# Side-chain replacements in a minibinder against a UspA domain protein

The site on this UspA domain-containing protein from Pseudomonadota posed a mixed chemical problem. It consisted largely of loops, with aromatic rings and prolines lying among acidic and basic side chains. A helical minibinder of 94 residues had to cover the greasy parts while accommodating the charges beside them.

Target sequence: MYKNILVAVDESNTSTLALNEAITYCKEHANTSLRIVHVGNEFFINWDGAPVYPEETEHSFKNAQLALLQNIELKLHEAQIANYETRLIETKPGTRVAEKIVEEASNWPANLIVLGTHGRQGFHHFLLGSVAEGVIRIAPMPVLLVRGK

Starting binder: RSAYKLLLEVPKLAYERKEELEEKGEEVDDDEIIDKVFEGEGGEIFEEFVNHPKIKEIFKNNTEGEIYDYLSNFTYFMLKLSKKQFKKVLELNQ

The predicted pose of the binder on its target:
Amino acid sequence: MYKNILVAVDESNTSTLALNEAITYCKEHANTSLRIVHVGNEFFINWDGAPVYPEETEHSFKNAQLALLQNIELKLHEAQIANYETRLIETKPGTRVAEKIVEEASNWPANLIVLGTHGRQGFHHFLLGSVAEGVIRIAPMPVLLVRGK
Amino acid sequence: RSAYKLLLEVPKLAYERKEELEEKGEEVDDDEIIDKVFEGEGGEIFEEFVNHPKIKEIFKNNTEGEIYDYLSNFTYFMLKLSKKQFKKVLELNQ
Repeated sequence: MYKNILVAVDESNTSTLALNEAITYCKEHANTSLRIVHVGNEFFINWDGAPVYPEETEHSFKNAQLALLQNIELKLHEAQIANYETRLIETKPGTRVAEKIVEEASNWPANLIVLGTHGRQGFHHFLLGSVAEGVIRIAPMPVLLVRGK
Repeated sequence: RSAYKLLLEVPKLAYERKEELEEKGEEVDDDEIIDKVFEGEGGEIFEEFVNHPKIKEIFKNNTEGEIYDYLSNFTYFMLKLSKKQFKKVLELNQ
């Protein structure tokens, strides 16, 4: 059914559940391809009023984002998923994350976008996080939202 | 107060809480720390942040939820810094 599946990930628990759901689908359906994307934040990009960072700190931010994808690659390897690609999408402050996810999905192209219902949780405990809400609002292909608990 | 000082306030609260838990020998969950900070004093800081003229300009096309995600993710990465790295960032921006 679905051949090209894009999974949007971050460091959240629901993101991990979303990835696991996509892995399960690929194990049950031959000839599927995964693209795992993380939309990163460019916290060190100079904007008026931005903090000053030592160079070592800038490397730490970048390395943390790359490590997320590296750990996912290990997980895919352990699950014997061979047909995948990971992508770090770098952004600037003010970038709309959902738009970058849908852009990547449209350009590949993806038949399905898979993501968690929430990113980091806090005082905004709604049905959907801002990324999930944005993606379902603008995506031209089916979206699978994976919730936790 | 300036935008970058507000940007750093939530990470400061979160890092302090993380150090308290480590000092007691308790397990550390960075996501729980961030959630609790925003439920407390960090929530008031977030309201000031999102209403700051510079932040409104930079994030003019973003929802409040997207701005929350930015600050939360920034805090998360700041919590991954070593103590030495974290203190250096604070020193350069006092």

All structures and changes in binding described here were predicted by computation, and none was confirmed by measurement. A script chose the replacements, making each set on the running best.

## N73D, Y76V and F77L

In the N73D/Y76V/F77L variant, predicted recognition of the target was improved over the starting design. All three positions lay on binder helix 4. Asn73 had only grazed the target, whereas Asp73 formed a salt bridge with target Arg120. Val76 kept the tyrosine's contacts with target Glu11 and Arg120. Leu77 stayed against target Phe43 and Phe61 but no longer reached Ala64 or Gln65. The new charge pair was a plausible contributor, although no replacement was isolated. All three were carried forward.

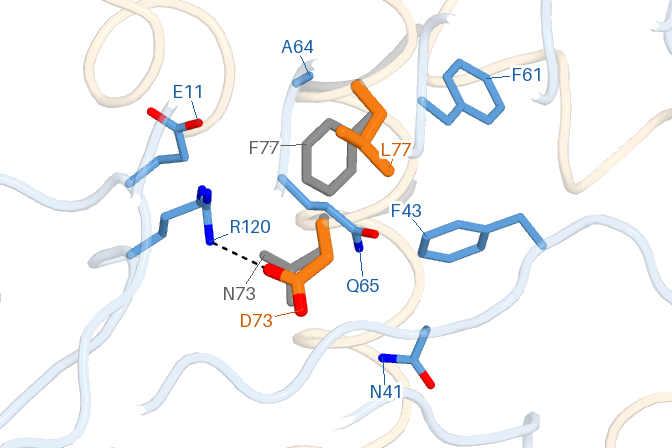
F77L and N73D, with old side chains in gray, new ones in orange, and target residues including Phe43, Phe61 and Arg120 in blue. Dashes in these pictures mark polar contacts in a single prediction; a bond that most other predictions lack is treated as absent in the text.

## Y4E and N62D

With Y4E and N62D on the binder, predicted affinity decreased relative to the running best. On helix 1, Tyr4 had covered target Gly49, Ala50 and Pro51, while Glu4 touched Trp47 instead. In a binder loop, Asp62 kept the asparagine's contact with target Gly94. Trading a ring for a charge beside a nonpolar loop may have been costly, but the acid at 62 could also have been responsible. Neither was kept.

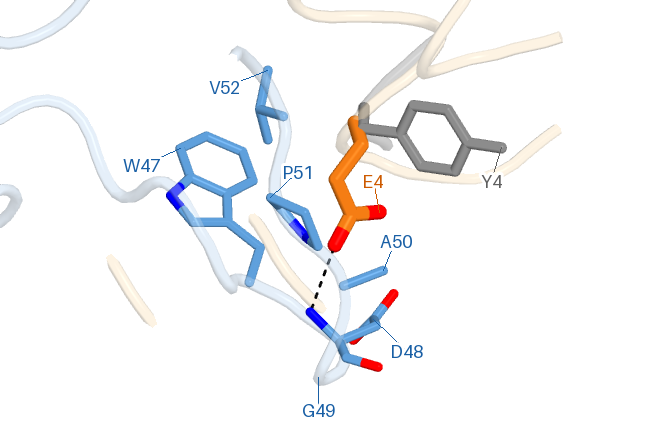
Y4E beside the target loop from Trp47 to Val52.

## I58M, V76Y and L77F

I58M, V76Y and L77F rendered the binder less potent at binding the target in the prediction, and were dropped. Met58 on helix 3 touched target Trp47 and Pro93, as isoleucine had. The restored Tyr76 had the same partners as valine, and Phe77 regained target Ala64. Binder Asp31, however, lost its hydrogen bonds to target Asn13. The larger rings may have shifted the fit, though a cost from methionine could not be excluded.

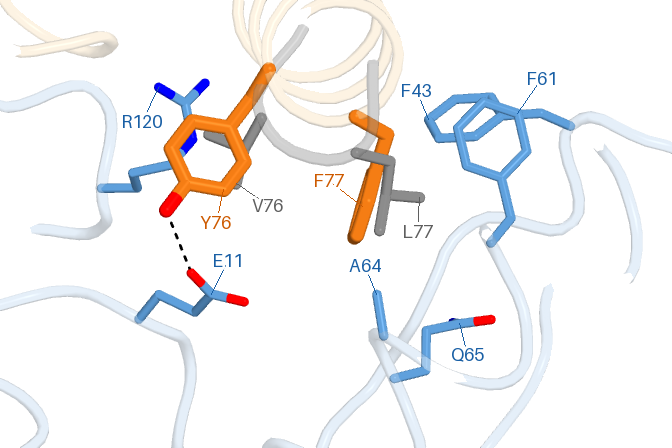
L77F and V76Y among target Glu11, Phe43, Phe61, Ala64 and Arg120.

## K54R, L77I and L92F

Against the running best, K54R/L77I/L92F was predicted to be weaker. Lys54 on helix 3 had rested against target Trp47 and Asp48; arginine hydrogen-bonded to the former's backbone and paired with the latter's charge. Ile77 added target Ala64 and Gln65, and Phe92 on helix 5 spread from target Pro54 across Pro51 to Tyr53. Meanwhile binder Tyr4 and Leu7 came off target Pro51, so the local gains may have displaced helix 1. The set was discarded.

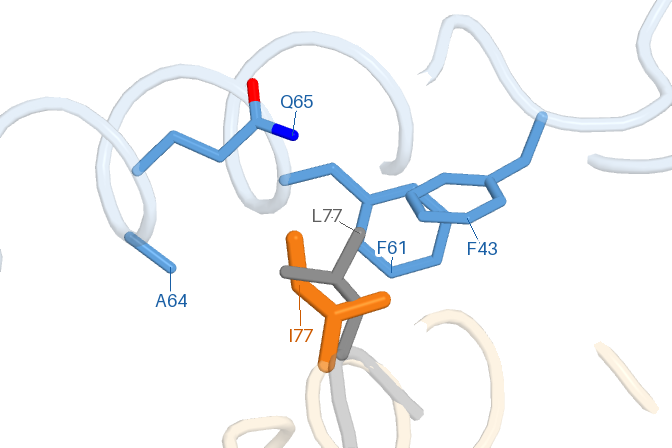
L77I facing target Phe43, Phe61, Ala64 and Gln65.

## K80L

In the K80L variant, modelled recognition of the target was poorer than in the running best. Lys80 on helix 4 had formed a salt bridge with target Glu11 and leaned against Ala64. Leucine only brushed Ala64, and binder Asp31 again lost its hydrogen bonds to target Asn13. The position apparently needed lysine's reach and positive charge, so Lys80 stayed.

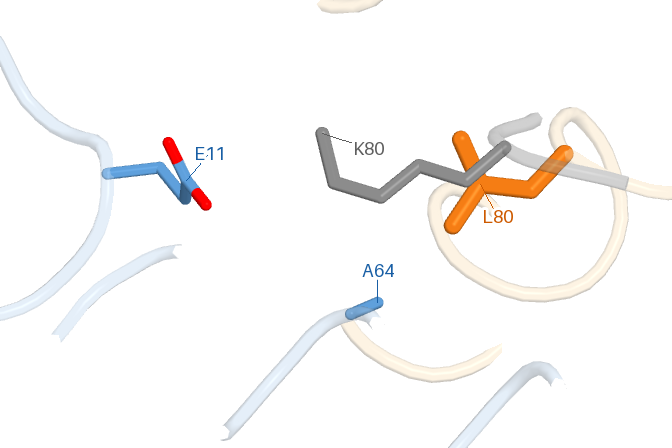
K80L near target Glu11 and Ala64.

## N62L

With N62L on the binder, computed affinity roughly matched the running best. Leucine kept the loop's contact with target Gly94 and added Arg96, whose long aliphatic stem can accommodate a nonpolar neighbor. Binder Leu7 lost target Pro51 and binder Ile58 lost target Pro93, perhaps offsetting the gain. The replacement was not adopted at this point.

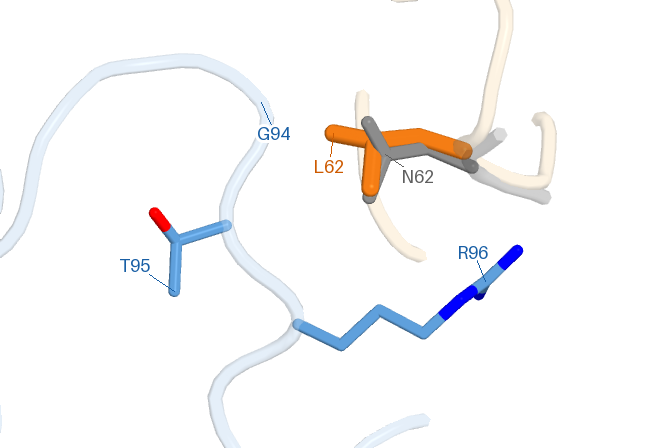
N62L alongside target Gly94, Thr95 and Arg96.

## Y4F, Y70F and F74S

Y4F, Y70F and F74S made the binder far less potent in the prediction, and were rejected. No reliable bound arrangement emerged, so the new contacts could not be read. Tyr4 had covered target Gly49 to Pro51, and on helix 4, Tyr70 had met target Asn41, Phe43 and Pro93. Phe74 had sat among target Phe43, Tyr53 and Phe61. Putting a small polar serine in that aromatic cluster was the likeliest cause, although both tyrosines also lost their hydroxyls.

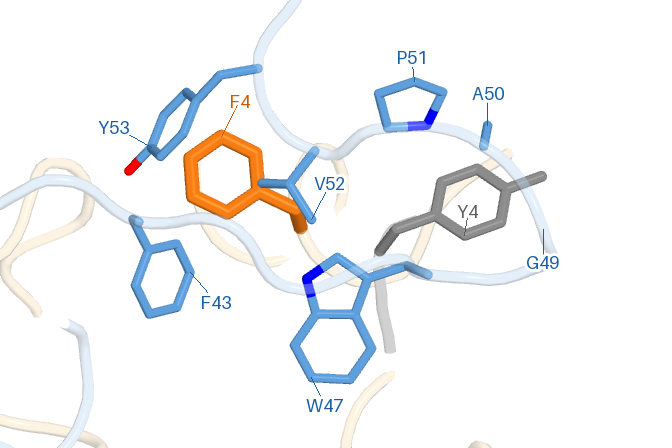
Y4F with target residues including Trp47, Pro51 and Tyr53.

## Y70M

Compared with the running best, Y70M was predicted to be about equivalent. Methionine kept contact with target Phe43 and made a backbone hydrogen bond to target Asn41, but gave up Pro93. A flexible hydrophobic chain evidently could stand in for the ring. With no clear gain, Tyr70 was retained.

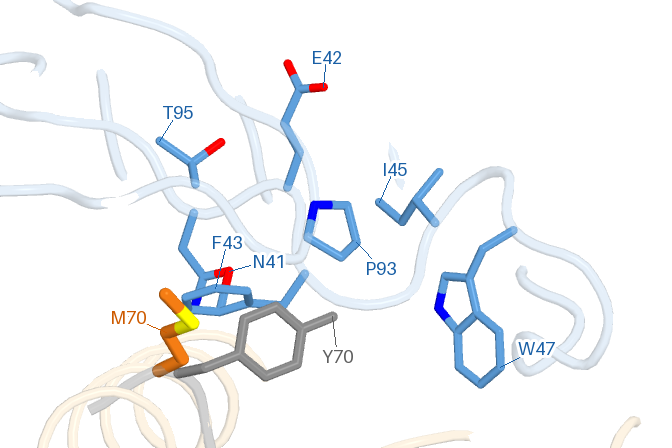
Y70M near target Asn41, Phe43 and Pro93.

## N62L and D69Y

In the N62L/D69Y variant, predicted recognition was improved over the running best. Leu62 again touched target Gly94 and Arg96. On helix 4, Asp69 had hydrogen-bonded to target Ser130, whereas Tyr69 bonded to Asp10 and lay against Val97 and Val131. Tyrosine suited this spot by offering a ring to the valines and a hydroxyl to the acid. Since N62L alone had been neutral, D69Y probably supplied the gain. Both were carried forward.

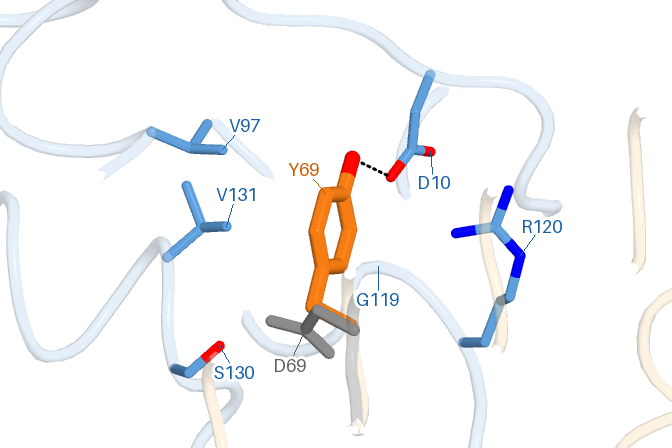
D69Y among target Asp10, Val97, Ser130 and Val131.

## E66K

With E66K on the binder, predicted affinity fell far below the running best. Glu66 on helix 4 had formed a salt bridge with target Arg96, and with lysine the complex could not be modelled reliably. The reversal presumably replaced attraction with repulsion. Glu66 stayed.

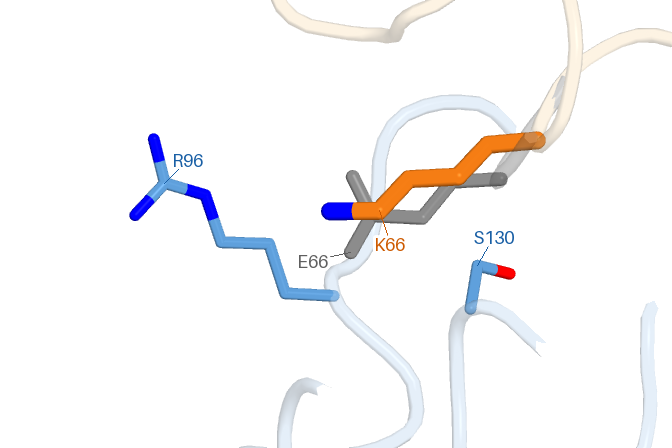
E66K with target Arg96 and Ser130.

## L62E

L62E left the binder far less potent by prediction, again without a trustworthy bound model. Leu62, which was retained, had touched target Gly94 and Arg96. An acid might seem suited to that arginine, but binder Glu66 already paired with it, and a second carboxylate may have been repelled or poorly solvated. That reading also fitted the tolerance of asparagine and leucine, and the poorer outcome of the variant containing Asp62.

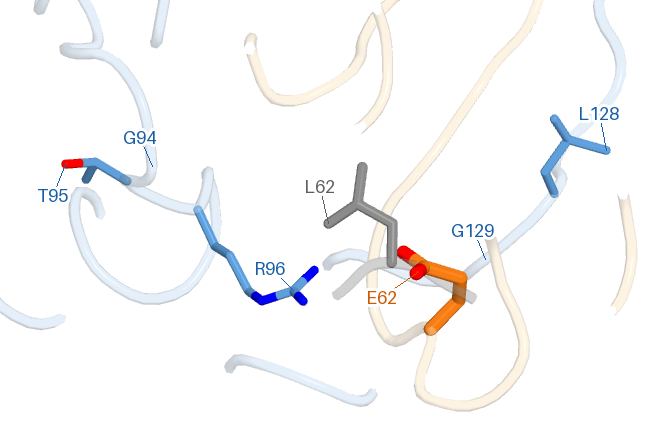
L62E near target Gly94, Thr95 and Arg96.

## A3V

Set against the running best, A3V was computed to be about equivalent. Valine on helix 1 kept alanine's contact with target Trp47 and added Gly49. Binder Ile55 lost target Trp47 and binder Phe74 lost target Phe61, so the extra bulk seemed only to redistribute contacts. Ala3 remained.

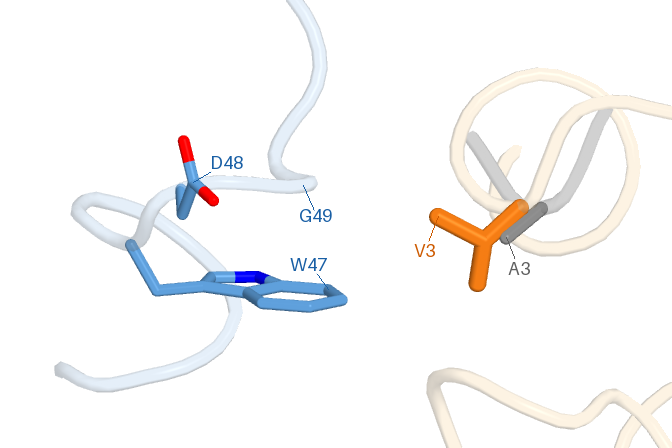
A3V beside target Trp47, Asp48 and Gly49.

## E66L

In the E66L variant, predicted recognition was far poorer than in the running best. Leucine lay against target Arg96 and made a backbone hydrogen bond to target Ser130, but could not replace the salt bridge. Binder Asp73 and Val76 also lost target Arg120. Together with E66K, this suggested that the negative charge itself mattered, since even a neutral substitute was costly. Glu66 was kept.

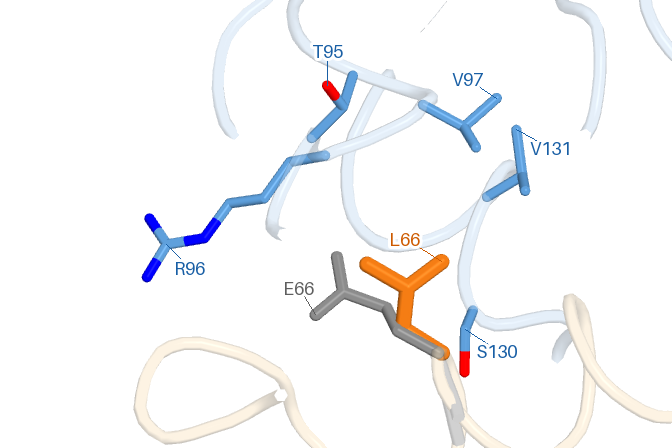
E66L with target Arg96, Val97 and Ser130.

## Y4F, Y70F and F74W

With Y4F, Y70F and F74W on the binder, modelled affinity decreased relative to the running best, and the set was dropped. Residue 4 moved from target Ala50 to Trp47 and Val52, Phe70 lost target Phe43, and Trp74 kept target Phe43, Tyr53 and Phe61. The decline was milder than in the variant containing Ser74. That supported a need for a large hydrophobic group at 74, although the running best had changed in between.

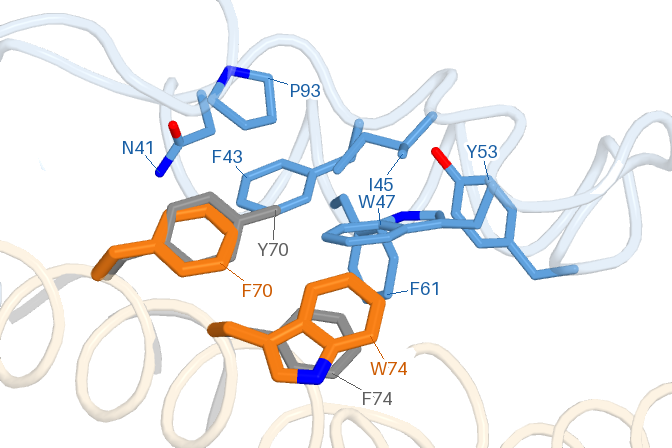
Y70F and F74W among target Asn41, Phe43, Tyr53, Phe61 and Pro93.

## E64V

E64V made the binder neither more nor less potent in the prediction, and was not kept. Neither side chain at this helix 4 position made steady contact with the target. The salt bridge to target Arg120 passed from binder Asp73 to binder Asp31, suggesting that either acid could serve.

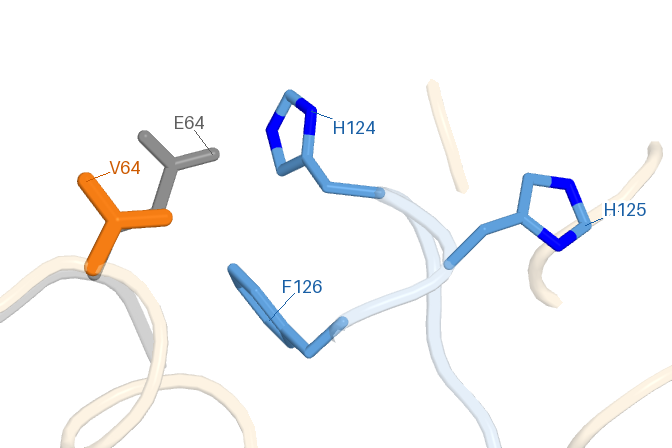
E64V with target His124, His125 and Phe126.

## D30F

Relative to the running best, D30F was predicted to be stronger, and it was kept. Neither aspartate nor phenylalanine at this helix 2 position touched the target steadily, so direct contacts did not explain the gain. Neighboring binder Asp31 gained a salt bridge with target Arg120, but that had also happened in the neutral E64V variant. Removing a charge near target Glu11 or altering the helix might have helped.

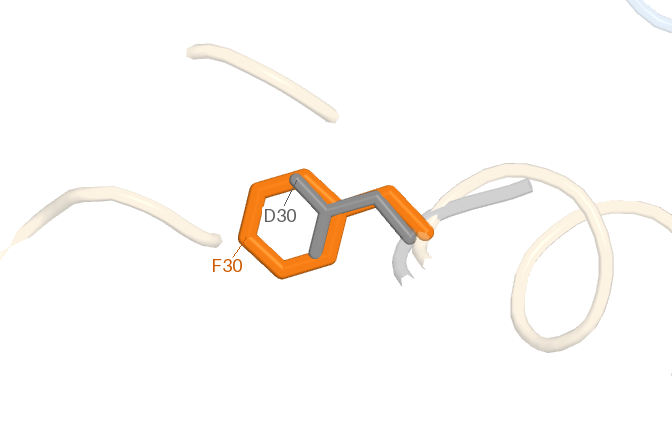
D30F, with no target residue close enough to be drawn.

## What the predictions favored at this site

The best design overall carried D30F, N62L, D69Y, N73D, Y76V and F77L. It was predicted to bind far better than the start, with a confidently modelled interface.

Final binder: RSAYKLLLEVPKLAYERKEELEEKGEEVDFDEIIDKVFEGEGGEIFEEFVNHPKIKEIFKNLTEGEIYYYLSDFTVLMLKLSKKQFKKVLELNQ

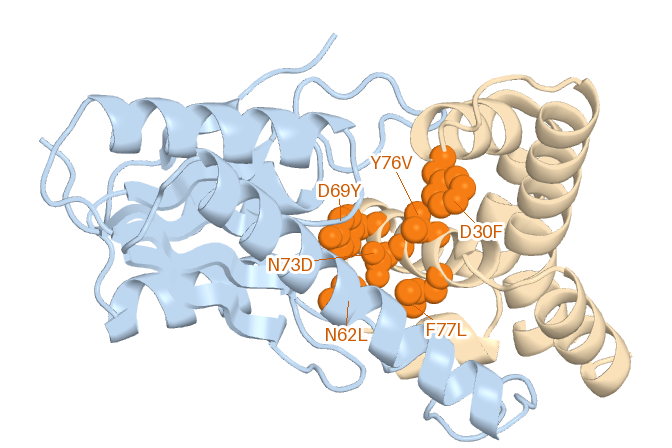
The final complex, with the target in pale blue, the binder in pale orange and side chains that differ from the start as orange spheres.

The predictions favored a hydrophobic center on binder helix 4, with Phe74 and Leu77 against target Phe61 and its aromatic neighbors, and tyrosine or methionine at 70. Tyr69 suited the mixed patch of target Asp10, Val97 and Val131. Binder Tyr4, Leu7 and Leu8 covered target Pro51.

Around that center, they favored matched charges: binder Glu66 for target Arg96, binder Lys80 for target Glu11, and an acid near target Arg120. In the final model binder Asp31 supplied that acid, while binder Asp73 hydrogen-bonded to target Asn41. Position 62 did best uncharged, and phenylalanine was preferred to aspartate at 30 for unclear reasons.

The clearest things to avoid were removing the charge at 66 or 80, placing an acid at 62 and, less certainly, shrinking 74. Extra bulk or broader contact did not by itself raise predicted affinity.